# Designing a nanobody against an SCP2 domain protein

The target is an SCP2 sterol-binding domain-containing protein from Gammaproteobacteria.

Target sequence: MADIDIIYKLPSVFRGESQKDLDCVIFFNMSRPMTLIIKNGEAVVEEGEPEKPTLTLAMKDDFLITLLSGKVAGMTAVMTGKLKFKGNMALAQKLSKLFDLEKL

Starting nanobody (numbered sequentially, not by an antibody scheme): QVKLEESGGGSVQTGGSLRLTCAASGRTISTYDMGWFRQAPGKEREFVSGITADGSGSGYADSVKGRFTISRDNAKNTVDLQMNSLKPEDTAIYYCAAVSSARLNLDIGDFDYWGQGTQVTVSS

The predicted pose of the binder on its target:
């Protein structure tokens, strides 16, 4: 399984019951562009770049595994140039609340 | 508690330079990751630059890379942002922010302390 394919598992660990009011589009601008759509307590992944992302994340494919493992803080990754982000700050500030990453 | 105060803002022509300083008080910032953010009227606050507590890493938004340089001086308890080759698009209120380097989580931009901001205006 390619490192980037872990994005397809994010819907299965999405905390939909606590996030029923969240409506957003997260663009993973990586070697293979992928989009995570969250609406009505559900999360779905599509290939490709969205028209109007709420939040864009960019990083090398192998760094995504490290980031989702919890071994590096997201803001530290930004400060060291390993992660770039653009878009809604409120969403960026609560990414850890969206997914049960221990179940990945 | 950490209190952050930005200085060095002002007006400059396109192509000019400014140096922003963030002075911290209350505690040393030696265990804090530090960042600069900016907000133009009608726009969301955006990340500009950040530097790790130990100074081993620094990062920049693509829009400022090569023009801006972040540095820290833990003895003076300050973080600076040298801004060169300024453009009208750099016009914004610039904010200093601090977060403890000890916490690991996915969240981005979740800073413990924020300054009140300093205005930078770049005229054409």
């Amino acid at each position: 399984m390619a490192d980037i394919d872990i994005i397809y598992k994010l819907p299965s660990v999405f905390r939909g019951e606590s996030q029923k009011d969240l409506d957003c589009v997260i663009f993973f601008n990586m070697s293979r562009p992928m989009t995570l759509i969250i609406k009505n307590g559900e999360a779905v992944v599509e290939e490709g770049e969205p028209e109007k992302p709420t939040l864009t994340l960019a990083m090398k494919d192998d760094f995504l595994i490290t980031l989702l493992s919890g071994k590096v803080a997201g803001m530290t990754a930004v400060m060291t140039g390993k992660l770039k982000f653009k878009g809604n700050m409120a969403l960026a500030q609560k990414l850890s609340k969206l997914f049960d990453l221990e179940k990945l | 508690q950490v209190k952050l105060e930005e200085s060095g803002g002002g007006s400059v022509q396109t192509g000019g330079s400014l140096r922003l300083t963030c002075a911290a008080s209350g505690r040393t910032i030696s265990t804090y990751d530090m960042g600069w953010f900016r907000q133009a009227p009608g726009k969301e606050r955006e990340f500009v630059s950040g530097i790790t507590a130990d100074g081993s890493g620094s990062g920049y938004a693509d829009s400022v890379k090569g023009r801006f340089t972040i540095s820290r001086d833990n003895a003076k308890n300050t973080v600076d942002l040298q801004m060169n080759s300024l453009k009208p698009e750099d016009t914004a209120i610039y904010y200093c922010a601090a977060v403890s380097s000890a916490r690991l989580n996915l969240d981005i931009g979740d800073f413990d302390y924020w300054g009140q901001g300093t205005q930078v205006t770049v005229s054409s």

All structures and binding effects described here are computed predictions, and nothing has been measured.

## 1. What does D107A do?

The starting design is our first reference. Its Asp107, in the CDR3 loop, touches target Gln93 and Lys94 and hydrogen-bonds to Ser96 and the Leu95–Ser96 backbone.

Result: The variant is predicted to bind worse, and cannot be placed reliably on the target. Alanine has no carboxylate to accept those hydrogen bonds, which probably explains the loss.

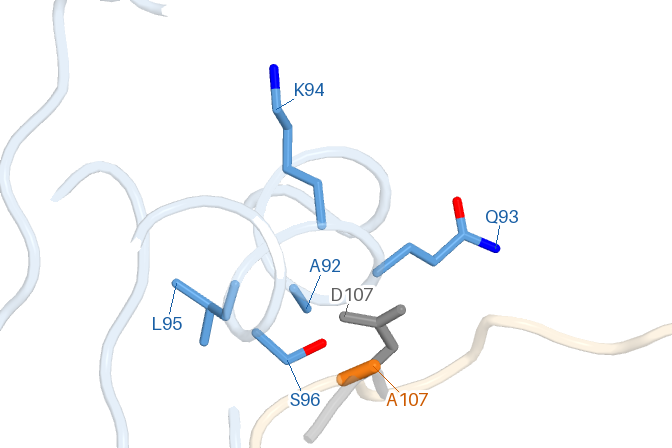
D107A near target Gln93, Leu95 and Ser96, with the old side chain gray, the new one orange and target residues blue. Dashes in these pictures mark polar contacts in a single prediction; the text follows the consensus of the predictions, so the two can differ.

## 2. How does M34L+G59D fare?

Binder Met34 grazes target Met79, whose backbone hydrogen-bonds with that of binder Gly59.

Result: Predicted binding is about the same, so the reference stays. Asp59 rests against Met79 and forms a salt bridge with target Lys84, perhaps offsetting the backbone bond it loses.

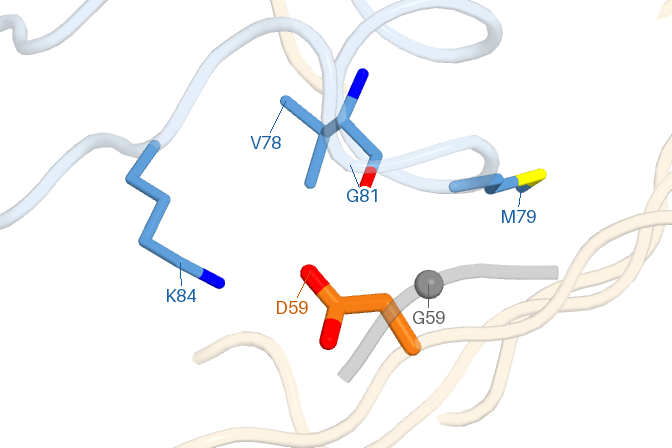
G59D beside target Met79 and Lys84.

## 3. What happens with L106V?

Binder Leu106 nestles against target Leu67, Leu95 and Ser96.

Result: Little difference is expected, and the change is not kept. Val106 trades Leu67 for target Leu101, while binder Glu44 gains a hydrogen bond to target Asn88. A slightly smaller hydrophobic side chain seems adequate here.

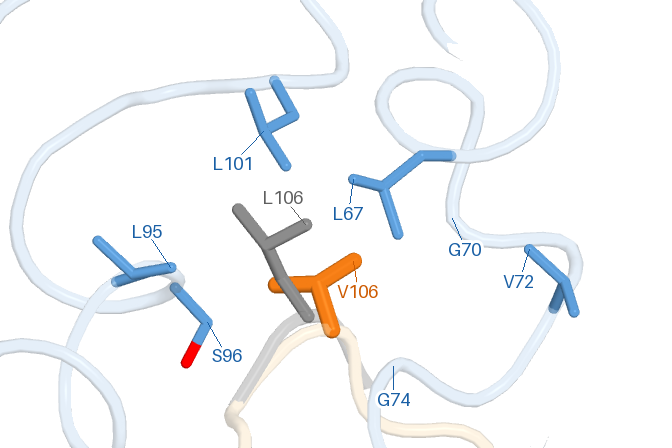
L106V among target Leu67, Leu95 and Leu101.

## 4. What about G50L+L106D?

Binder Gly50 only brushes target Met79, while Leu106 lies against target Leu67, Leu95 and Ser96.

Result: This is a large predicted loss, with no dependable model of the complex. Burying a charge among leucines is probably costly, though Leu50 may also crowd its surroundings.

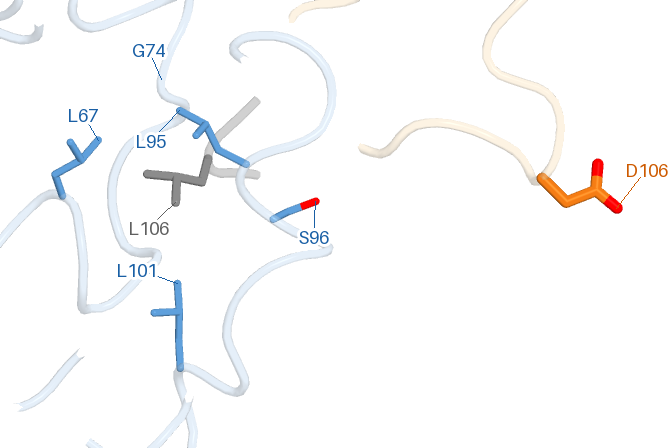
L106D laid onto the reference pose, near target Leu67 and Leu95.

## 5. How does L104Y+G109A compare?

Binder Leu104 skims the target from Gly70 to Ala73, and Gly109 makes a backbone hydrogen bond to target Gln93.

Result: The pair is predicted to be neutral and is set aside. Tyr104 meets target Lys71 and Val72, and Ala109 keeps the bond while reaching target Met89. Extra contacts need not improve a prediction.

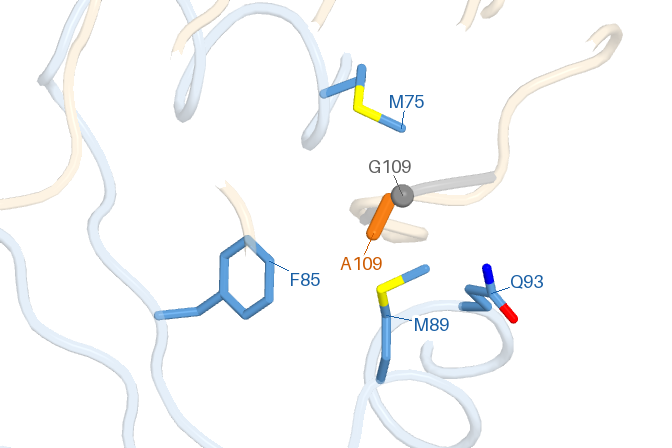
G109A near target Met89 and Gln93.

## 6. What does G35L+N105I do?

Binder Gly35 has no lasting target contact. Asn105 hydrogen-bonds to target Gly74, backbone to backbone.

Result: The variant is expected to be a much weaker binder, and its placement is uncertain. Leucine may not fit within the nanobody at position 35, but the two changes cannot be separated.

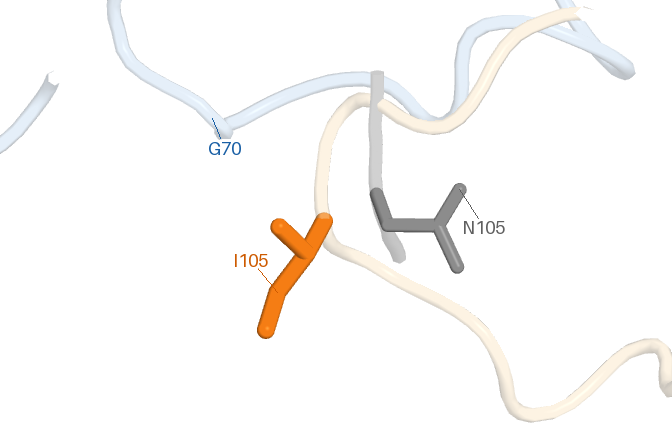
N105I near target Gly70.

## 7. What happens with V99R+N105E?

Binder Val99 makes no consistent target contact, while Asn105 holds its backbone bond to target Gly74.

Result: A predicted gain makes this the new reference. Arg99 reaches target Met75 and Glu105 keeps the backbone bond, although binder Asp33 loses its hydrogen bond to target Thr76. Arginine's long hydrocarbon stem may suit methionine, but either change could be responsible.

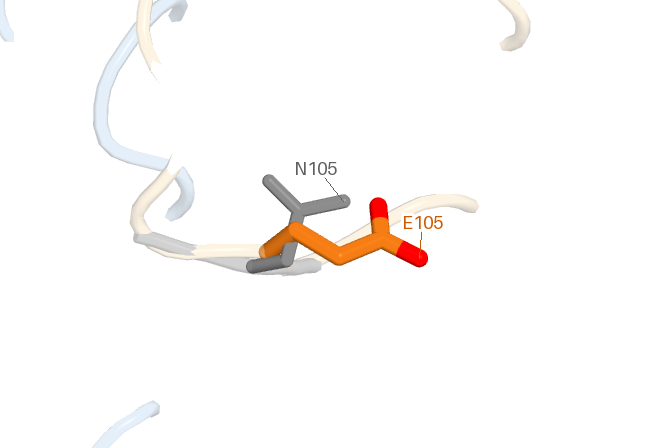
N105E, with no target residue close enough to draw.

## 8. How does I108L fare?

Binder Ile108 sits among target Gly74, Val78, Leu83, Phe85 and Ala92, with backbone hydrogen bonds to Ala92 and Gln93.

Result: The change is expected to help and joins the reference. Leu108 keeps the backbone bonds, leaves Val78 and adds target Met75 and Leu95. Branching farther from the backbone probably fits this hydrophobic pocket better.

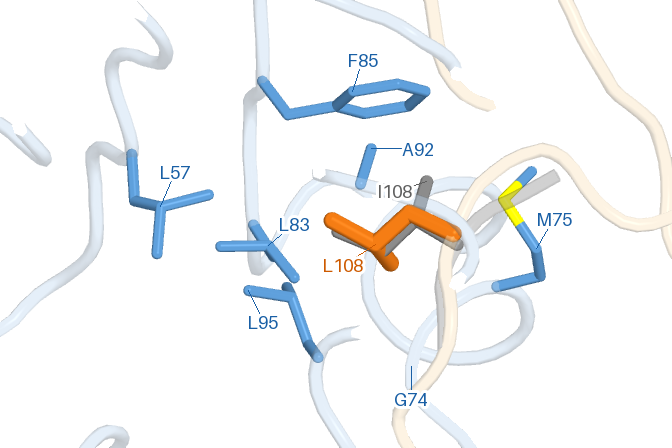
I108L among target Met75, Leu83, Phe85 and Leu95.

## 9. What about G59F+D110N?

Binder Gly59 bonds to the backbone of target Met79, and Asp110 leans on target Gln93.

Result: The pair is predicted to bind far worse, and no trustworthy arrangement emerges. Position 59 accepts aspartate in trial 2, so the ring's bulk may be the problem, though Asn110 could contribute.

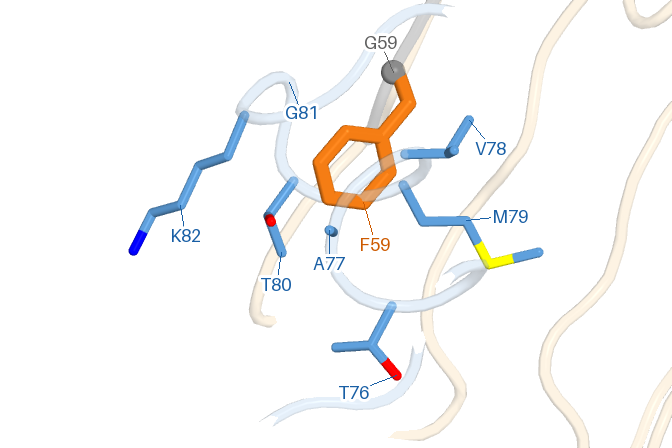
G59F laid onto the reference pose, near target Met79 and Thr80.

## 10. How does S58F+D107L compare?

Binder Ser58 shares a backbone hydrogen bond with target Met79, while Asp107 bonds to target Leu95 and Ser96.

Result: The predicted loss is large. Those bonds disappear, and Leu107 moves into the pocket lined by target Leu83 and Phe85. Losing the aspartate anchor may let CDR3 slip, while Phe58 retains only a faint contact with Met79.

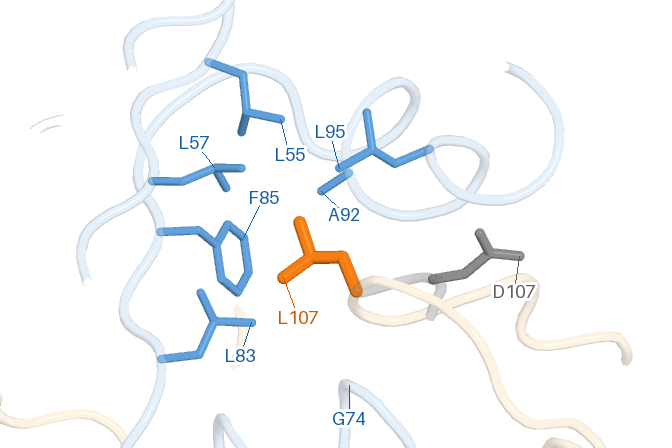
D107L among target Leu57, Leu83, Phe85 and Leu95.

## 11. What does M34Q+D107F do?

Binder Met34 lightly touches target Met79, and Asp107 supplies the hydrogen bonds around target Ser96.

Result: These changes are expected to hurt badly. Gln34 still just grazes Met79. Phe107 lies against target Leu67, Leu68 and Leu95, and binder Leu106 loses Leu67. Hydrophobic contact apparently cannot replace the aspartate's bonds, although Gln34 may share the blame.

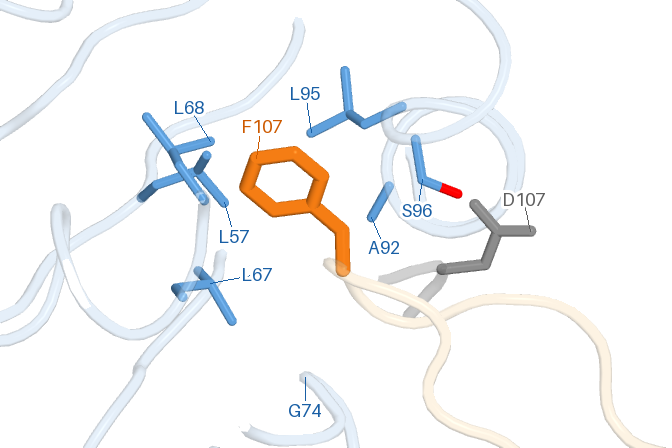
D107F near target Leu67, Leu68, Leu95 and Ser96.

## 12. What happens with L108R?

Binder Leu108 occupies the pocket that includes target Met75, Leu83, Phe85 and Leu95.

Result: The variant is predicted to bind far worse and has no reliable bound position. A pocket that accepts isoleucine and leucine probably offers little to compensate a buried charge.

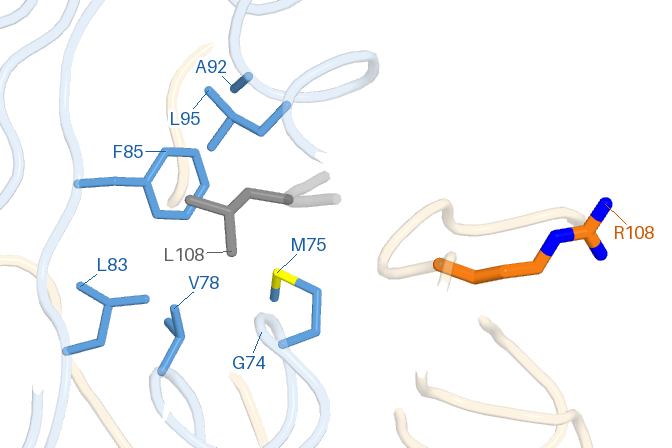
L108R laid onto the reference pose, among target Met75, Leu83 and Phe85.

## 13. How does G50T+I51P fare?

Binder Gly50 and Ile51, in CDR2, both make glancing contact with target Met79.

Result: A steep loss is predicted, and the complex is too uncertain to interpret. Proline may distort the strand, or position 50 may lack room for a side chain, which would also fit trial 4.

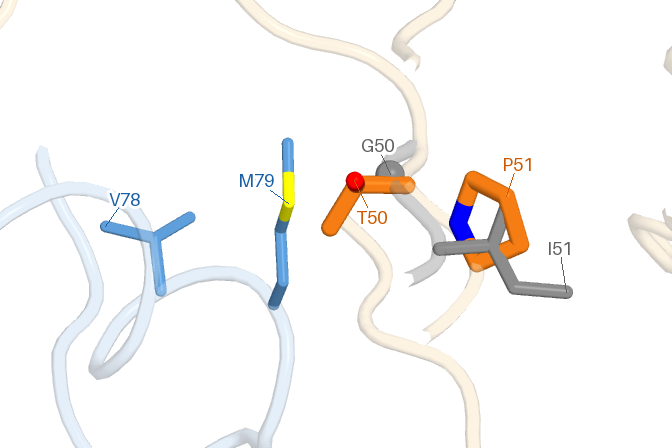
G50T+I51P laid onto the reference pose, near target Val78 and Met79.

## 14. What about G57E?

Binder Gly57 sits just within reach of target Met79 and Thr80.

Result: This is expected to be a much weaker binder, with no clear placement. Such light contacts do not explain the loss. CDR2 may need a backbone shape that glycine adopts easily.

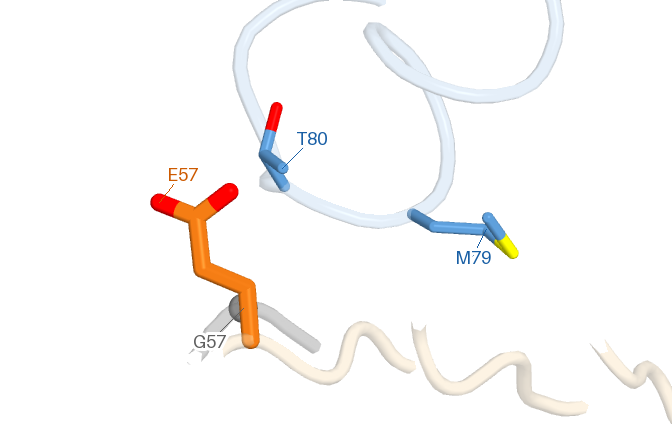
G57E beside target Met79 and Thr80.

## 15. How does R99Y compare?

Binder Arg99 lies against target Met75.

Result: The change is expected to hurt considerably. Tyr99 touches target Ala73 and Met75, and binder Asp33 regains its bond to target Thr76. However, binder Phe47 and Asp62 lose packing against target Met75 and Lys84, respectively. The rigid ring may nudge the framework out of position.

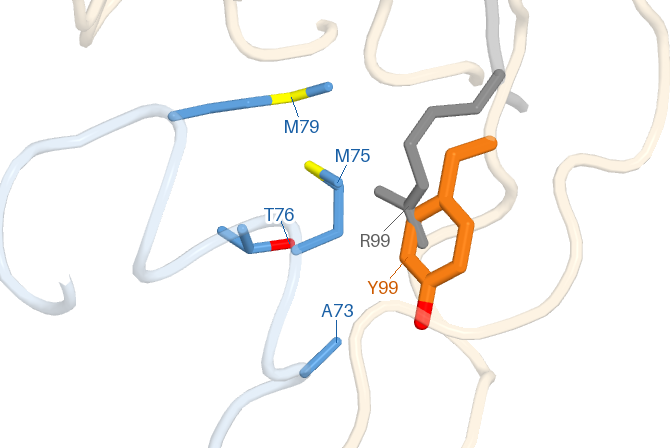
R99Y near target Ala73, Met75 and Thr76.

## 16. What does L104K+D110L do?

Binder Leu104 scarcely reaches target Ala73, and Asp110 rests on target Gln93.

Result: The variant is expected to be a far stronger binder and becomes the reference. Lys104 and Leu110 keep the same partners, so contacts do not explain the gain. A less negative CDR3 may suit a site near target Lys71 and Lys94, but neither change is tested alone.

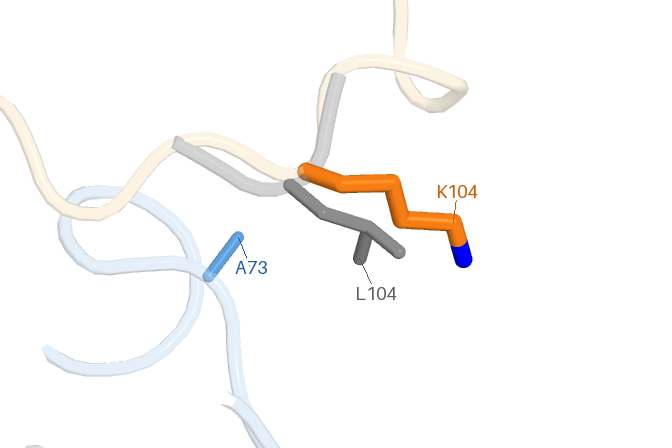
L104K beside target Ala73.

## 17. What happens with K104Y+D107M?

Binder Lys104 brushes target Ala73, while Asp107 still bonds to target Leu95 and Ser96.

Result: The pair brings a large predicted loss. Tyr104 meets target Gly70, and Met107 lies against target Leu68 and Leu95 without the aspartate's bonds. Since Tyr104 is tolerated in trial 5, Met107 is the likelier cause.

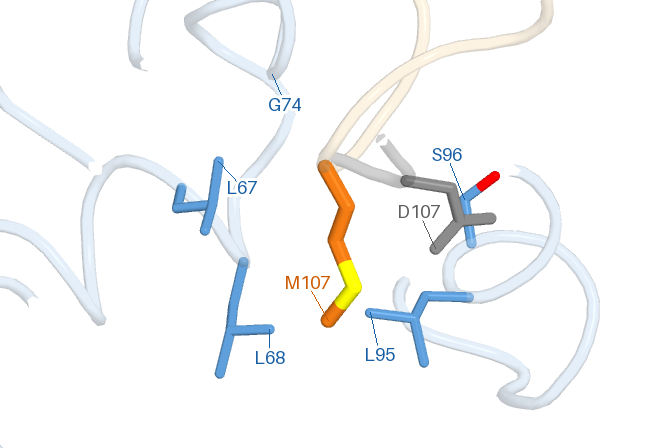
D107M near target Leu68, Leu95 and Ser96, with the old binder laid onto the new pose.

## 18. How does R99I fare?

In the current reference, binder Arg99 spans target Met75 and Met79.

Result: The variant is predicted to bind much worse. Ile99, like the original valine, makes no lasting target contact, probably because it is too short to reach the methionines.

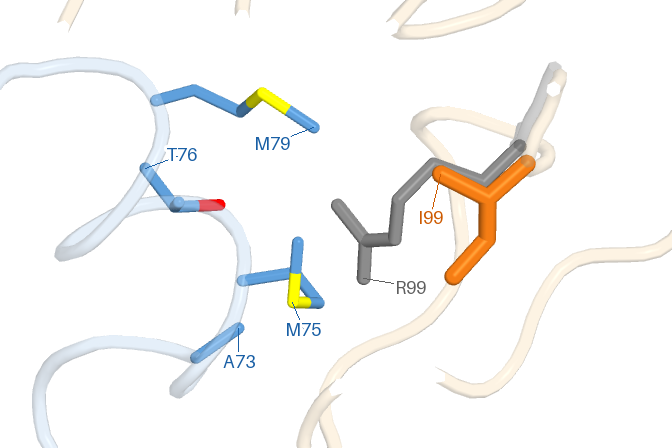
R99I near target Met75 and Met79.

## 19. What about L106A?

Binder Leu106 covers target Leu67, Leu95 and Ser96.

Result: A large loss is predicted, leaving no reliable picture of the complex. Valine suffices in trial 3, but alanine is probably too small to cover this hydrophobic patch.

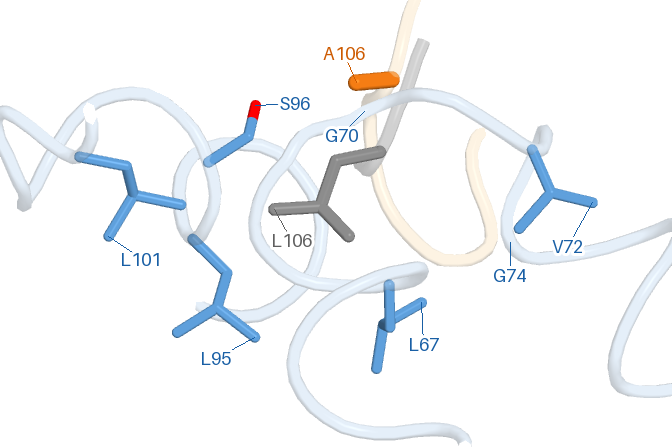
L106A among target Leu67, Leu95 and Ser96.

## The best design

The best design is the reference from trial 16. It carries V99R+L104K+N105E+I108L+D110L, all in CDR3, and is predicted to bind far better than the start, with a confidently modelled interface.

Final sequence: QVKLEESGGGSVQTGGSLRLTCAASGRTISTYDMGWFRQAPGKEREFVSGITADGSGSGYADSVKGRFTISRDNAKNTVDLQMNSLKPEDTAIYYCAARSSARKELDLGLFDYWGQGTQVTVSS

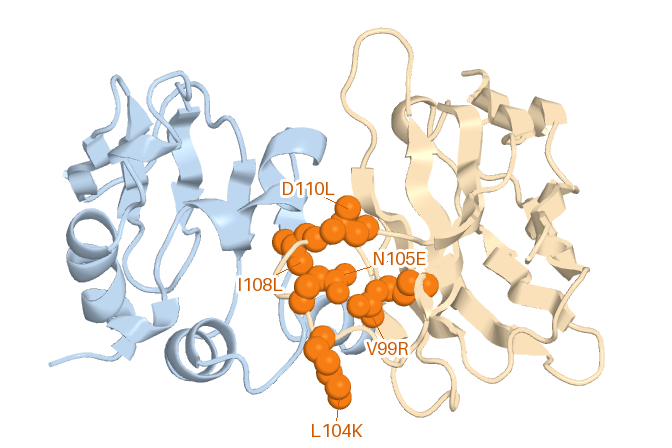
The final complex, with the target pale blue, the binder pale orange and the changed side chains as orange spheres.

## What this target wants from a binder

The predictions favor a CDR3 with a polar anchor between two hydrophobic side chains. Binder position 106 takes leucine or valine against target Leu95, Asp107 hydrogen-bonds around target Ser96, and Leu108 fills the pocket at target Leu83 and Phe85. They also favor a long, flexible arginine at binder position 99, reaching target Met75 and Met79. Glu105 is supported only alongside Arg99, and Lys104 and Leu110 only as a pair.

Outside CDR3, the modelled interface rests on backbone bonds from binder Ser58 and Gly59 to target Met79. In the framework, Phe37 and Phe47 cover target Met89 and Met75, and Asp62 pairs with target Lys84.

The predictions argue against replacing binder Asp107 or Gly57, shrinking position 106 to alanine, burying a charge at 108, or putting tyrosine or isoleucine at 99. Paired changes suggest, less firmly, avoiding a charge at 106, proline at 51, added bulk at 35 or 50, and aromatic rings at 58 or 59.